# Variants of a nanobody against a phage N-6-adenine-methyltransferase

The target was a phage N-6-adenine-methyltransferase from Hyphomicrobiales.

Target sequence: MSGFIHAANSNEPGPRVYQPKFSGDNEWYTPARYVEMAREVMGAIDTDPASNATAQRTVRAATYYTAETNGLDKDWHGKVWMNPPYSRDLMPRFASKLISEYRSGRVTEAIVLTNNATDTAWFASLFDSAGAFCFTRGRIRFESPTKRNGGTLQMGQVFTYFGDKPARFYSVFSEIGHCMYAAMPAQQLTVAA

Starting nanobody, numbered sequentially rather than by an antibody scheme: EVQLVESGGGLVQPGRSLTLSCAASGFTVGDYNMGWYRQAPGKQRELVALIIAGPTPYADSVKGRFTISRDNAKNSIYLQMNSLRPEDTALYYCAKLRYVSRLEIDDGGNYWGQGTQVTVSS

A model of the two together, with the target as the first chain:
């Protein structure tokens, strides 16, 4: 028996499949409520660069990319919703790509949902470039099309806003968490009471 | 279509006051970061005051003399300029800012008005 099991190839799963939290049979998806809040702020979702057909049942972006089509190799544009893969390799690459697309002007607004990993370089880069943030007060219960109960991540979540309507983002997202604006650049202006 | 129309400029003597107005259309000023810039002859355009959801920062050269304000009912912003000096002479622009972050204020995507001239001369 033991030699037969070894001969059946004990290889670990292959290259990382694009999944939000688990490798295996199912993925966990952002509840429609939060995607609709993002749509309320931005008015539309033009690009979802880190998606799949199941996620698009709620996101309904005009253009979406998947693990197979690889959004990192594509131009993103307009209003972006992104829940990137939560992996050590991919999260920094998607964060860097978003910032580049926003700086170029191809992306005009973005709302990004990530874990609250404030000690990472990729989070610092999002934090330095964004205009507003919402740190969720409660846990997001992610959804599965095949399981009744939602799942929660071990870490809290943050929505990060890029764009020219930070007050609109703050107003809409205050319902679900602690919102704040980016600080002003040092040495350029002073606050008068 | 986003439009910004400045008014209220003119020729004034040093020490006097002016109020600049900026009427906006095509968007709601209360949702956006707005600002006043100025450009003196031969100089680069410079930021004078910001109004954002929260603080209203000013350039050091105008702090205590200039006040930015917003009237959402009129979809307008204003710049009250007191104790005017000859160095305040410039073309004053209203702007809808594209990008404000903790590292920088990037004006390379702003919407601009045509500007209103302020001349301070005895």
């Amino acid at each position: 028996m033991s030699g037969f099991i070894h001969a059946a190839n004990s290889n670990e799963p292959g290259p990382r499949v694009y999944q939000p939290k688990f490798s295996g049979d199912n993925e966990w998806y952002t509840p429609a409520r939060y995607v609709e809040m993002a749509r309320e702020v931005m008015g539309a979702i033009d690009t979802d660069p880190a998606s799949n057909a199941t996620a698009q049942r709620t996101v309904r972006a005009a253009t979406y990319y998947t693990a197979e089509t690889n959004g990192l190799d594509k131009d993103w544009h307009g209003k972006v919703w992104m829940n990137p893969p939560y992996s050590r390799d991919l999260m920094p690459r998607f964060a860097s790509k978003l910032i580049s697309e926003y700086r170029s002007g191809r992306v005009t607004e973005a709302i990004v949902l990530t874990n609250n990993a404030t000690d990472t370089a990729w989070f610092a880069s999002l934090f330095d470039s964004a205009g507003a943030f919402c740190f969720t007060r409660g846990r997001i219960r992610f959804e599965s099309p095949t399981k009744r109960n939602g799942g929660t991540l071990q870490m809290g979540q943050v929505f990060t806003y890029f764009g020219d309507k930070p007050a609109r983002f703050y107003s809409v997202f205050s319902e679900i968490g602690h919102c704040m604006y980016a600080a002003m650049p040092a040495q350029q202006l002073t606050v008068a009471a | 279509e986003v439009q910004l129309v400045e008014s209220g400029g003119g020729l004034v003597q040093p020490g006097r006051s002016l109020t600049l107005s900026c009427a906006a259309s095509g968007f709601t000023v209360g949702d956006y970061n707005m600002g006043w810039y100025r450009q003196a002859p031969g100089k680069q355009r410079e930021l004078v005051a910001l109004i954002i959801a929260g603080p209203t920062p000013y350039a050091d050269s105008v702090k205590g003399r200039f006040t930015i304000s917003r009237d959402n009912a009129k979809n307008s912003i204003y710049l009250q300029m007191n104790s005017l000096r000859p160095e305040d002479t410039a073309l004053y622009y209203c702007a809808k800012l594209r990008y404000v972050s903790r590292l920088e204020i990037d004006d390379g995507g702003n919407y601009w008005g045509q500007g209103t001239q302020v001349t301070v001369s005895s």

The structures and effects on binding were all computed, so they are a model's plausible guesses rather than measurements.

Step 1. Due to R102G, in the binder's CDR3, the predicted interaction was undermined relative to the starting design, which served as the first reference. The edit exchanged a long, positively charged side chain for a flexible backbone position. Neither design could be placed reliably on the target, so no particular lost contact could be blamed, and the edit was dropped.

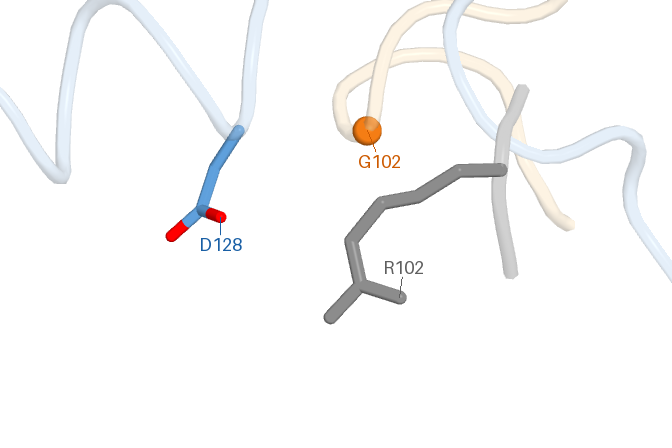
R102G near target Asp128, with the old binder laid onto the new pose, the old side chain in gray, the new residue in orange and the target in blue. The close-ups each come from a single predicted structure, whose polar contacts are dashed; the discussion ignores those that don't recur across predictions.

Step 2. The predicted affinity of the S101Y variant, set against the reference, came out behind. A bulky aromatic ring replaced a small hydroxyl side chain in CDR3. Lack of room was one possible reason, but the binding mode was uncertain before and after. The binder kept Ser101.

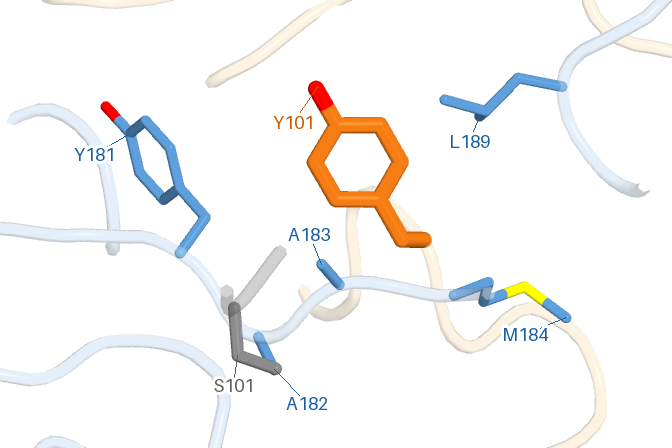
S101Y with target Tyr181, Ala182, Ala183, Met184 and Leu189, the old binder superposed on the new pose.

Step 3. The pair P57L in CDR2 and R102F in CDR3 was computed to be unfavorable for binding. The first edit released a backbone constraint, and the second traded a charge for a hydrophobic ring. With no trustworthy pose on either side, and two edits at once, the loss could not be assigned to either. Both were discarded.

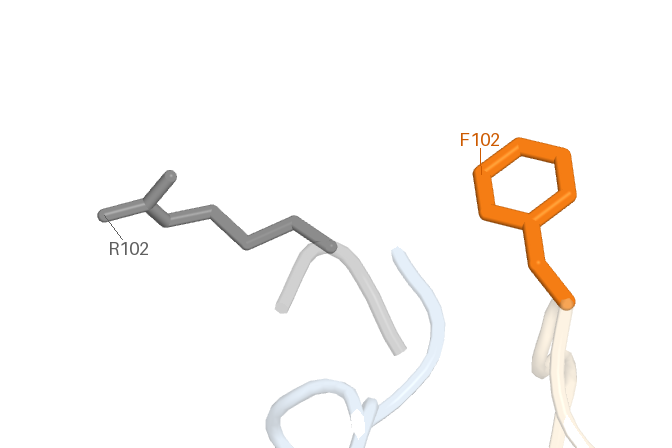
R102F, with the old binder overlaid on the new pose and no target residue near enough to draw.

Step 4. Applied to the reference, D31P disfavored binding in the model. Proline removed a negative charge from CDR1, took away a backbone NH and restricted the loop's shape. The docking remained too uncertain to say which mattered, and the binder retained Asp31.

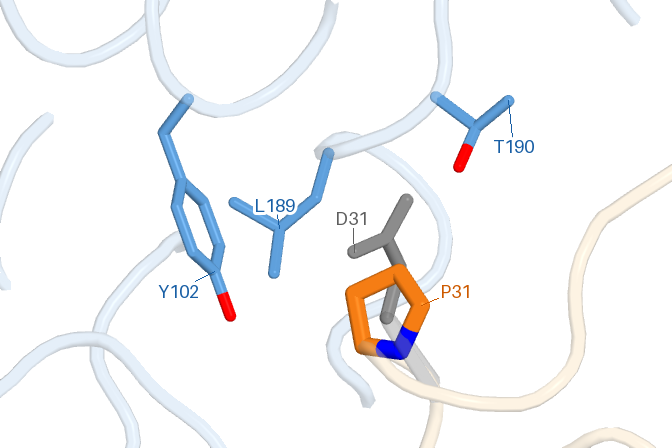
D31P with target Tyr102, Leu189 and Thr190, the old binder superposed on the new pose.

Step 5. When R98N was introduced into the binder, binding to the target was predicted to weaken. Asparagine can still form hydrogen bonds, but it lacks the reach and charge that arginine gave this CDR3 position. Neither version settled into a dependable orientation, so the cause stayed open. The edit was not kept.

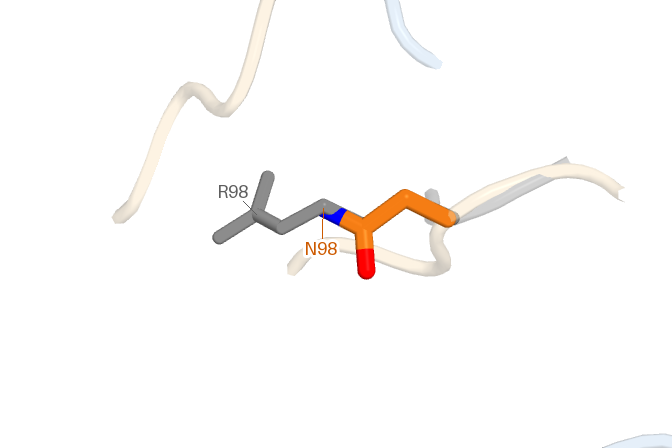
R98N, with the old binder laid onto the new pose and no target residue within drawing distance.

Step 6. Due to R102P, the modelled interaction was undermined, again without a well-defined pose. Flexible glycine and rigid proline had now both fared worse at this CDR3 position, which suggested that losing the arginine side chain mattered more than loop stiffness. The reference was unchanged.

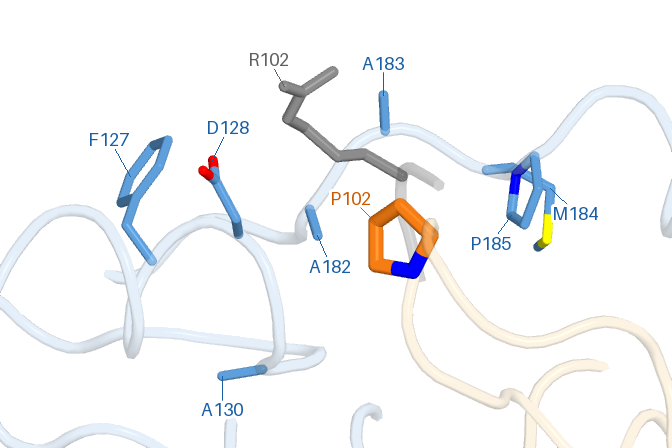
R102P with target Phe127, Asp128, Ala130, Ala182, Ala183, Met184 and Pro185.

Step 7. The computed affinity of the S101G variant came out about even with the reference. Beside the result for tyrosine, this hinted that the CDR3 position tolerated losing a side chain better than gaining a large one, although the binder's placement was still unresolved. Serine stayed.

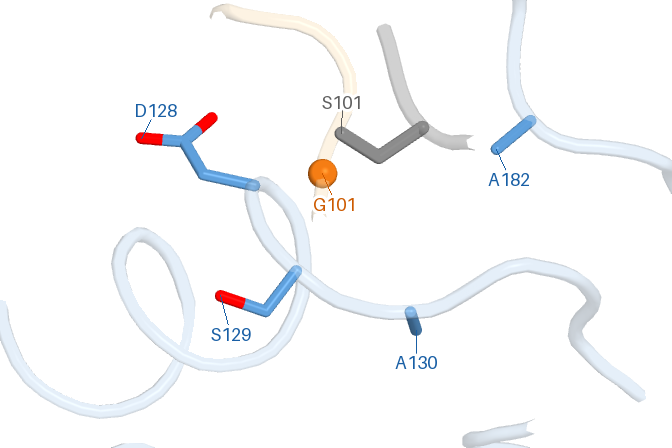
S101G with target Asp128, Ser129, Ala130 and Ala182.

Step 8. L97I, in CDR3, was predicted to be favorable for binding. The complex now had a credible pose, yet the binder's Ile97 only grazed target Asp164, too little to explain the gain. Isoleucine branches closer to the backbone than leucine does, so it may have acted indirectly by shaping the loop. This variant became the reference.

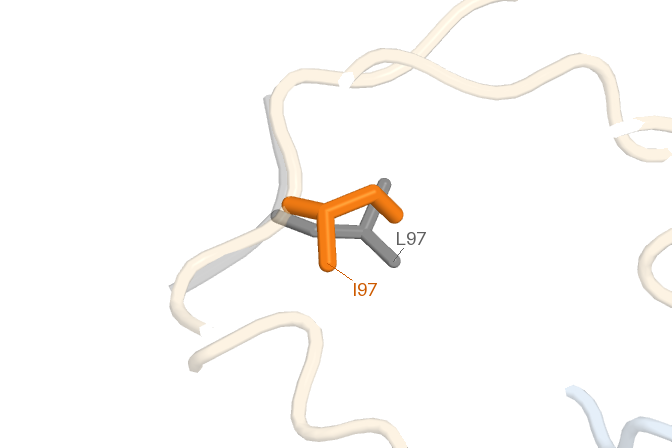
L97I, with no target residue close enough to be drawn.

Step 9. Applied to the new reference, E104D disfavored predicted binding. Glu104 in CDR3 had formed a salt bridge with target Arg103, and with aspartate the binder could no longer be placed with confidence. The charge was the same, so the shorter reach or different backbone preferences of aspartate were plausible causes. The edit was dropped.

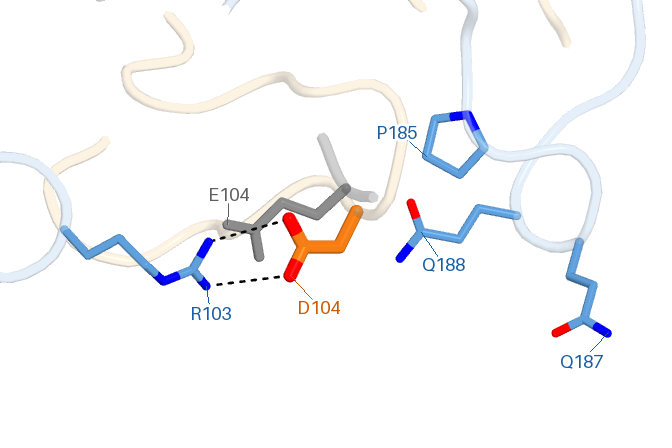
E104D with target Arg103, Pro185, Gln187 and Gln188.

Step 10. When A53G was introduced into CDR2, binding to the target was predicted to improve. The binder's Ala53 had rested against target Ala167 and Tyr181, whereas glycine only brushed them. Meanwhile the binder's Pro55 came to lie against Tyr181. Removing the methyl group may have let the loop settle differently around that ring. A53G was carried forward alongside L97I.

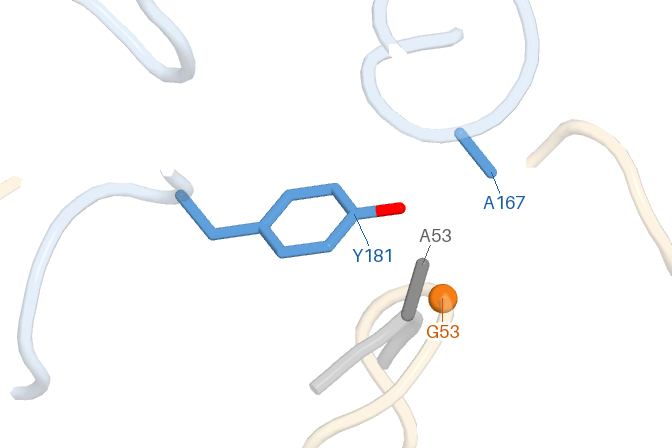
A53G with target Ala167 and Tyr181.

Step 11. Due to I52M, also in CDR2, the computed interaction was undermined. Methionine leaned on target Tyr181 as isoleucine had, and the binder's Asn33 even gained a main-chain hydrogen bond with the backbone of target Asp164. These contacts did not explain the loss, though a more flexible side chain may have cost more to hold in place. The reference stood.

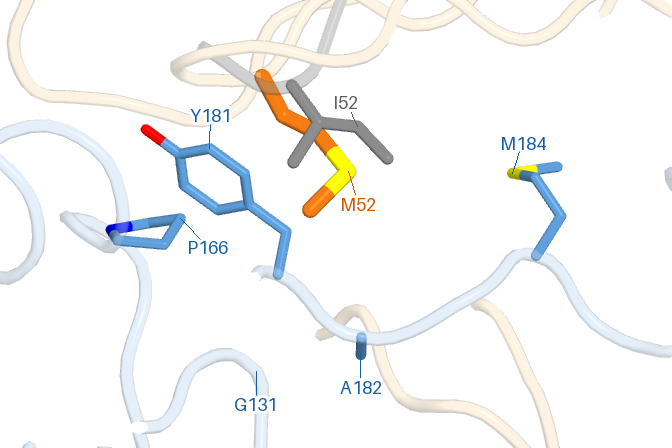
I52M with target Gly131, Pro166, Tyr181, Ala182 and Met184.

Step 12. The expected affinity of the I52F variant, set against the reference, came out about even. The ring kept the contact with target Tyr181 and also reached Pro166 and Met184, while the backbones of binder Arg102 and target Asp128 became hydrogen bonded. However, the binder's Pro55 lost its contact with Tyr181, so gains and losses may have cancelled. The edit was not adopted.

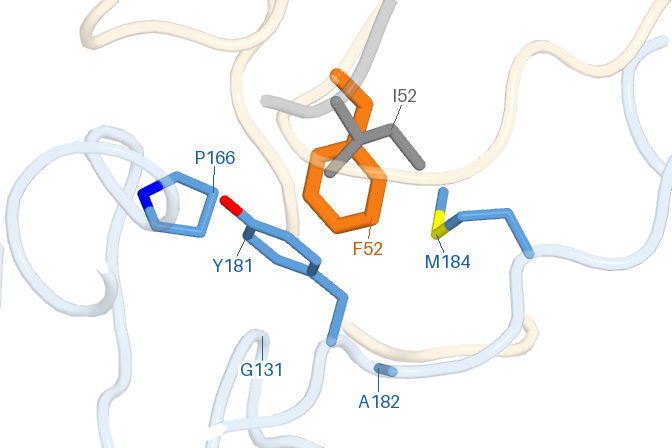
I52F with target Gly131, Pro166, Tyr181, Ala182 and Met184.

Step 13. The pair I52Y in CDR2 and E104G in CDR3 was predicted to be strongly favorable for binding. Where the binder's Ile52 had sat against target Tyr181, Tyr52 lay against target Met184 and hydrogen bonded to the backbone of Ala182. Binder Gly104 gave up the salt bridge to target Arg103 and made no lasting contact of its own. Elsewhere, the binder's Asn33 settled against target Asp164 and formed a backbone-to-backbone hydrogen bond with it. Binder Pro55 left target Tyr181, and binder Tyr99 lost its hydrogen bond to target Arg103. Since phenylalanine had been neutral, the tyrosine hydroxyl was an attractive explanation, but glycine could also have helped by relaxing CDR3. Neither edit was tried alone, so the credit belonged to the pair, and both entered the reference.

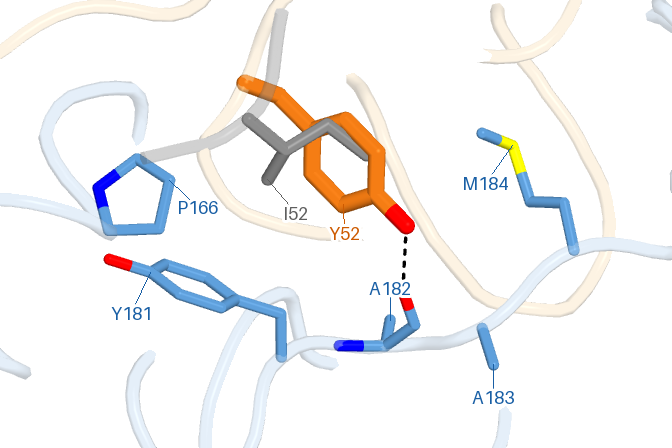
I52Y with target Pro166, Tyr181, Ala182, Ala183 and Met184.

Step 14. Applied together to this reference, D31Y in CDR1 and A59L in CDR2 disfavored modelled binding. The binder's Tyr31 lay against target Lys165 and Arg168, as aspartate had, and its Leu59, like alanine, made only glancing contact with target Leu189. The larger side chains thus found no new partners, while binder Pro57 lost its contact with target Met184. Neither edit was kept.

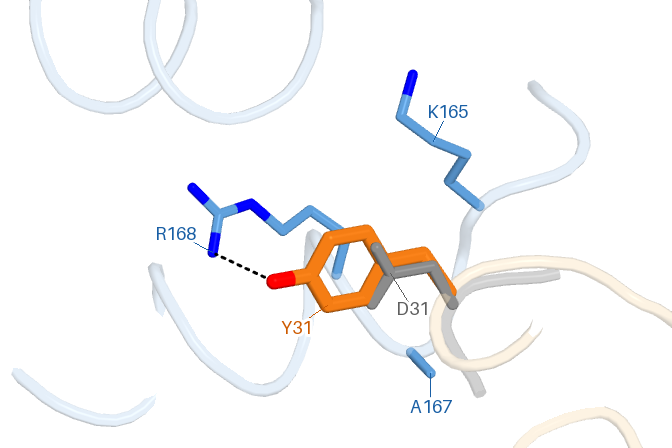
D31Y, made together with A59L, shown with target Lys165, Ala167 and Arg168.

Step 15. When D31Y alone was introduced into the binder, predicted binding again weakened, so this edit was harmful without A59L. The side chain still met target Lys165 and Arg168. Both are positively charged, and the likely reading was that a neutral ring could preserve the contact but not the electrostatic attraction of a carboxylate. The binder kept Asp31.

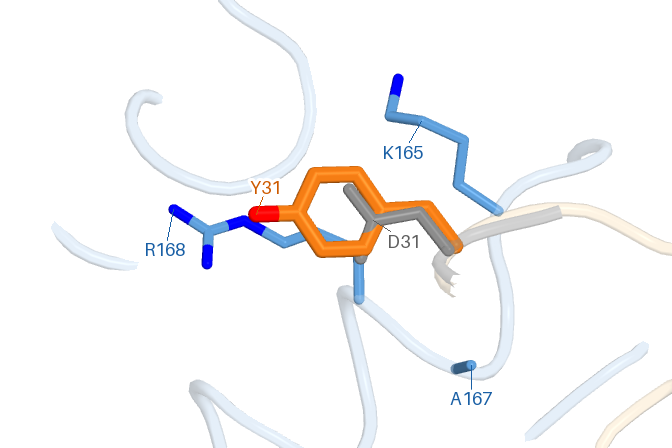
D31Y on its own, with target Lys165, Ala167 and Arg168.

Step 16. With R102K, in CDR3, the predicted interaction was essentially undisturbed. Like arginine, lysine lay against target Asp128 and formed a salt bridge with it. It lost the contact with target Phe127, but the backbones of binder Lys102 and Leu103 both gained hydrogen bonds to the Asp128 backbone. This fitted a preference for a long, positive side chain, although the uncharged replacements had been tried only in the starting design. Arginine was retained.

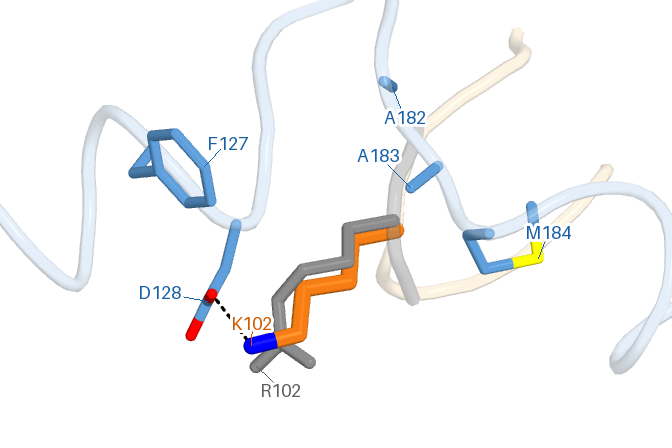
R102K with target Phe127, Asp128, Ala182, Ala183 and Met184.

The best design of the series was the one from step 13, carrying I52Y, A53G, L97I and E104G. It was predicted to bind far better than the start, and its interface was modelled with moderate confidence.

Final sequence: EVQLVESGGGLVQPGRSLTLSCAASGFTVGDYNMGWYRQAPGKQRELVALIYGGPTPYADSVKGRFTISRDNAKNSIYLQMNSLRPEDTALYYCAKIRYVSRLGIDDGGNYWGQGTQVTVSS

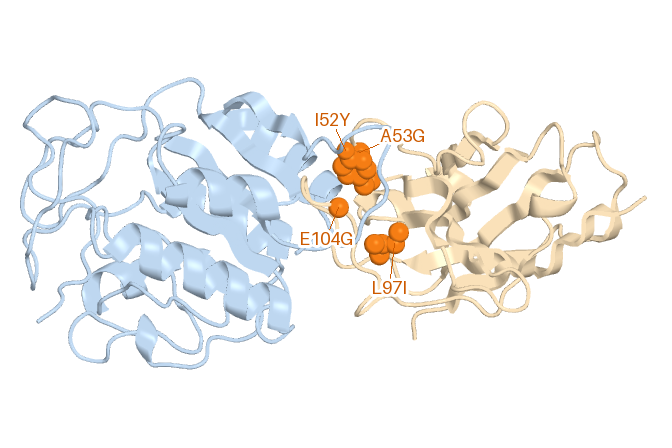
The whole final complex, with the target in pale blue, the binder in pale orange and the side chains that differ from the start as orange spheres.

Taken together, the predictions favored a binder that gathered nonpolar side chains around target Met184 and Leu189. The binder's Leu50, Tyr52, Pro57, Val100 and Ile105 met the methionine, while Pro57 and framework Leu47 covered the leucine. At binder position 52, the preferred design had tyrosine, which could both join that cluster and hydrogen bond to the target backbone, though its advantage was seen only together with Gly104. Binder Gly53 and Ile97 were favored despite little direct contact, probably through loop shape.

The predictions also favored complementary charges: acidic Asp31 on the binder against target Lys165 and Arg168, and arginine or lysine at binder position 102 against target Asp128. Binder Lys96, which was never varied, formed a salt bridge with target Asp164, a residue also contacted by the binder's Tyr32 and Asn33. Hydrogen bonds to the target's backbone ran from binder Arg98 to Tyr102 and Val107, from binder Tyr99 to Tyr102, and from binder Ser101 to Asp128.

On the binder, the predictions argued against replacing Asp31 with proline or tyrosine, shortening Arg98 to asparagine, putting a bulky tyrosine at 101 and removing the positive side chain at 102. Methionine at 52 and aspartate at 104 were also disfavored, conservative as those edits looked.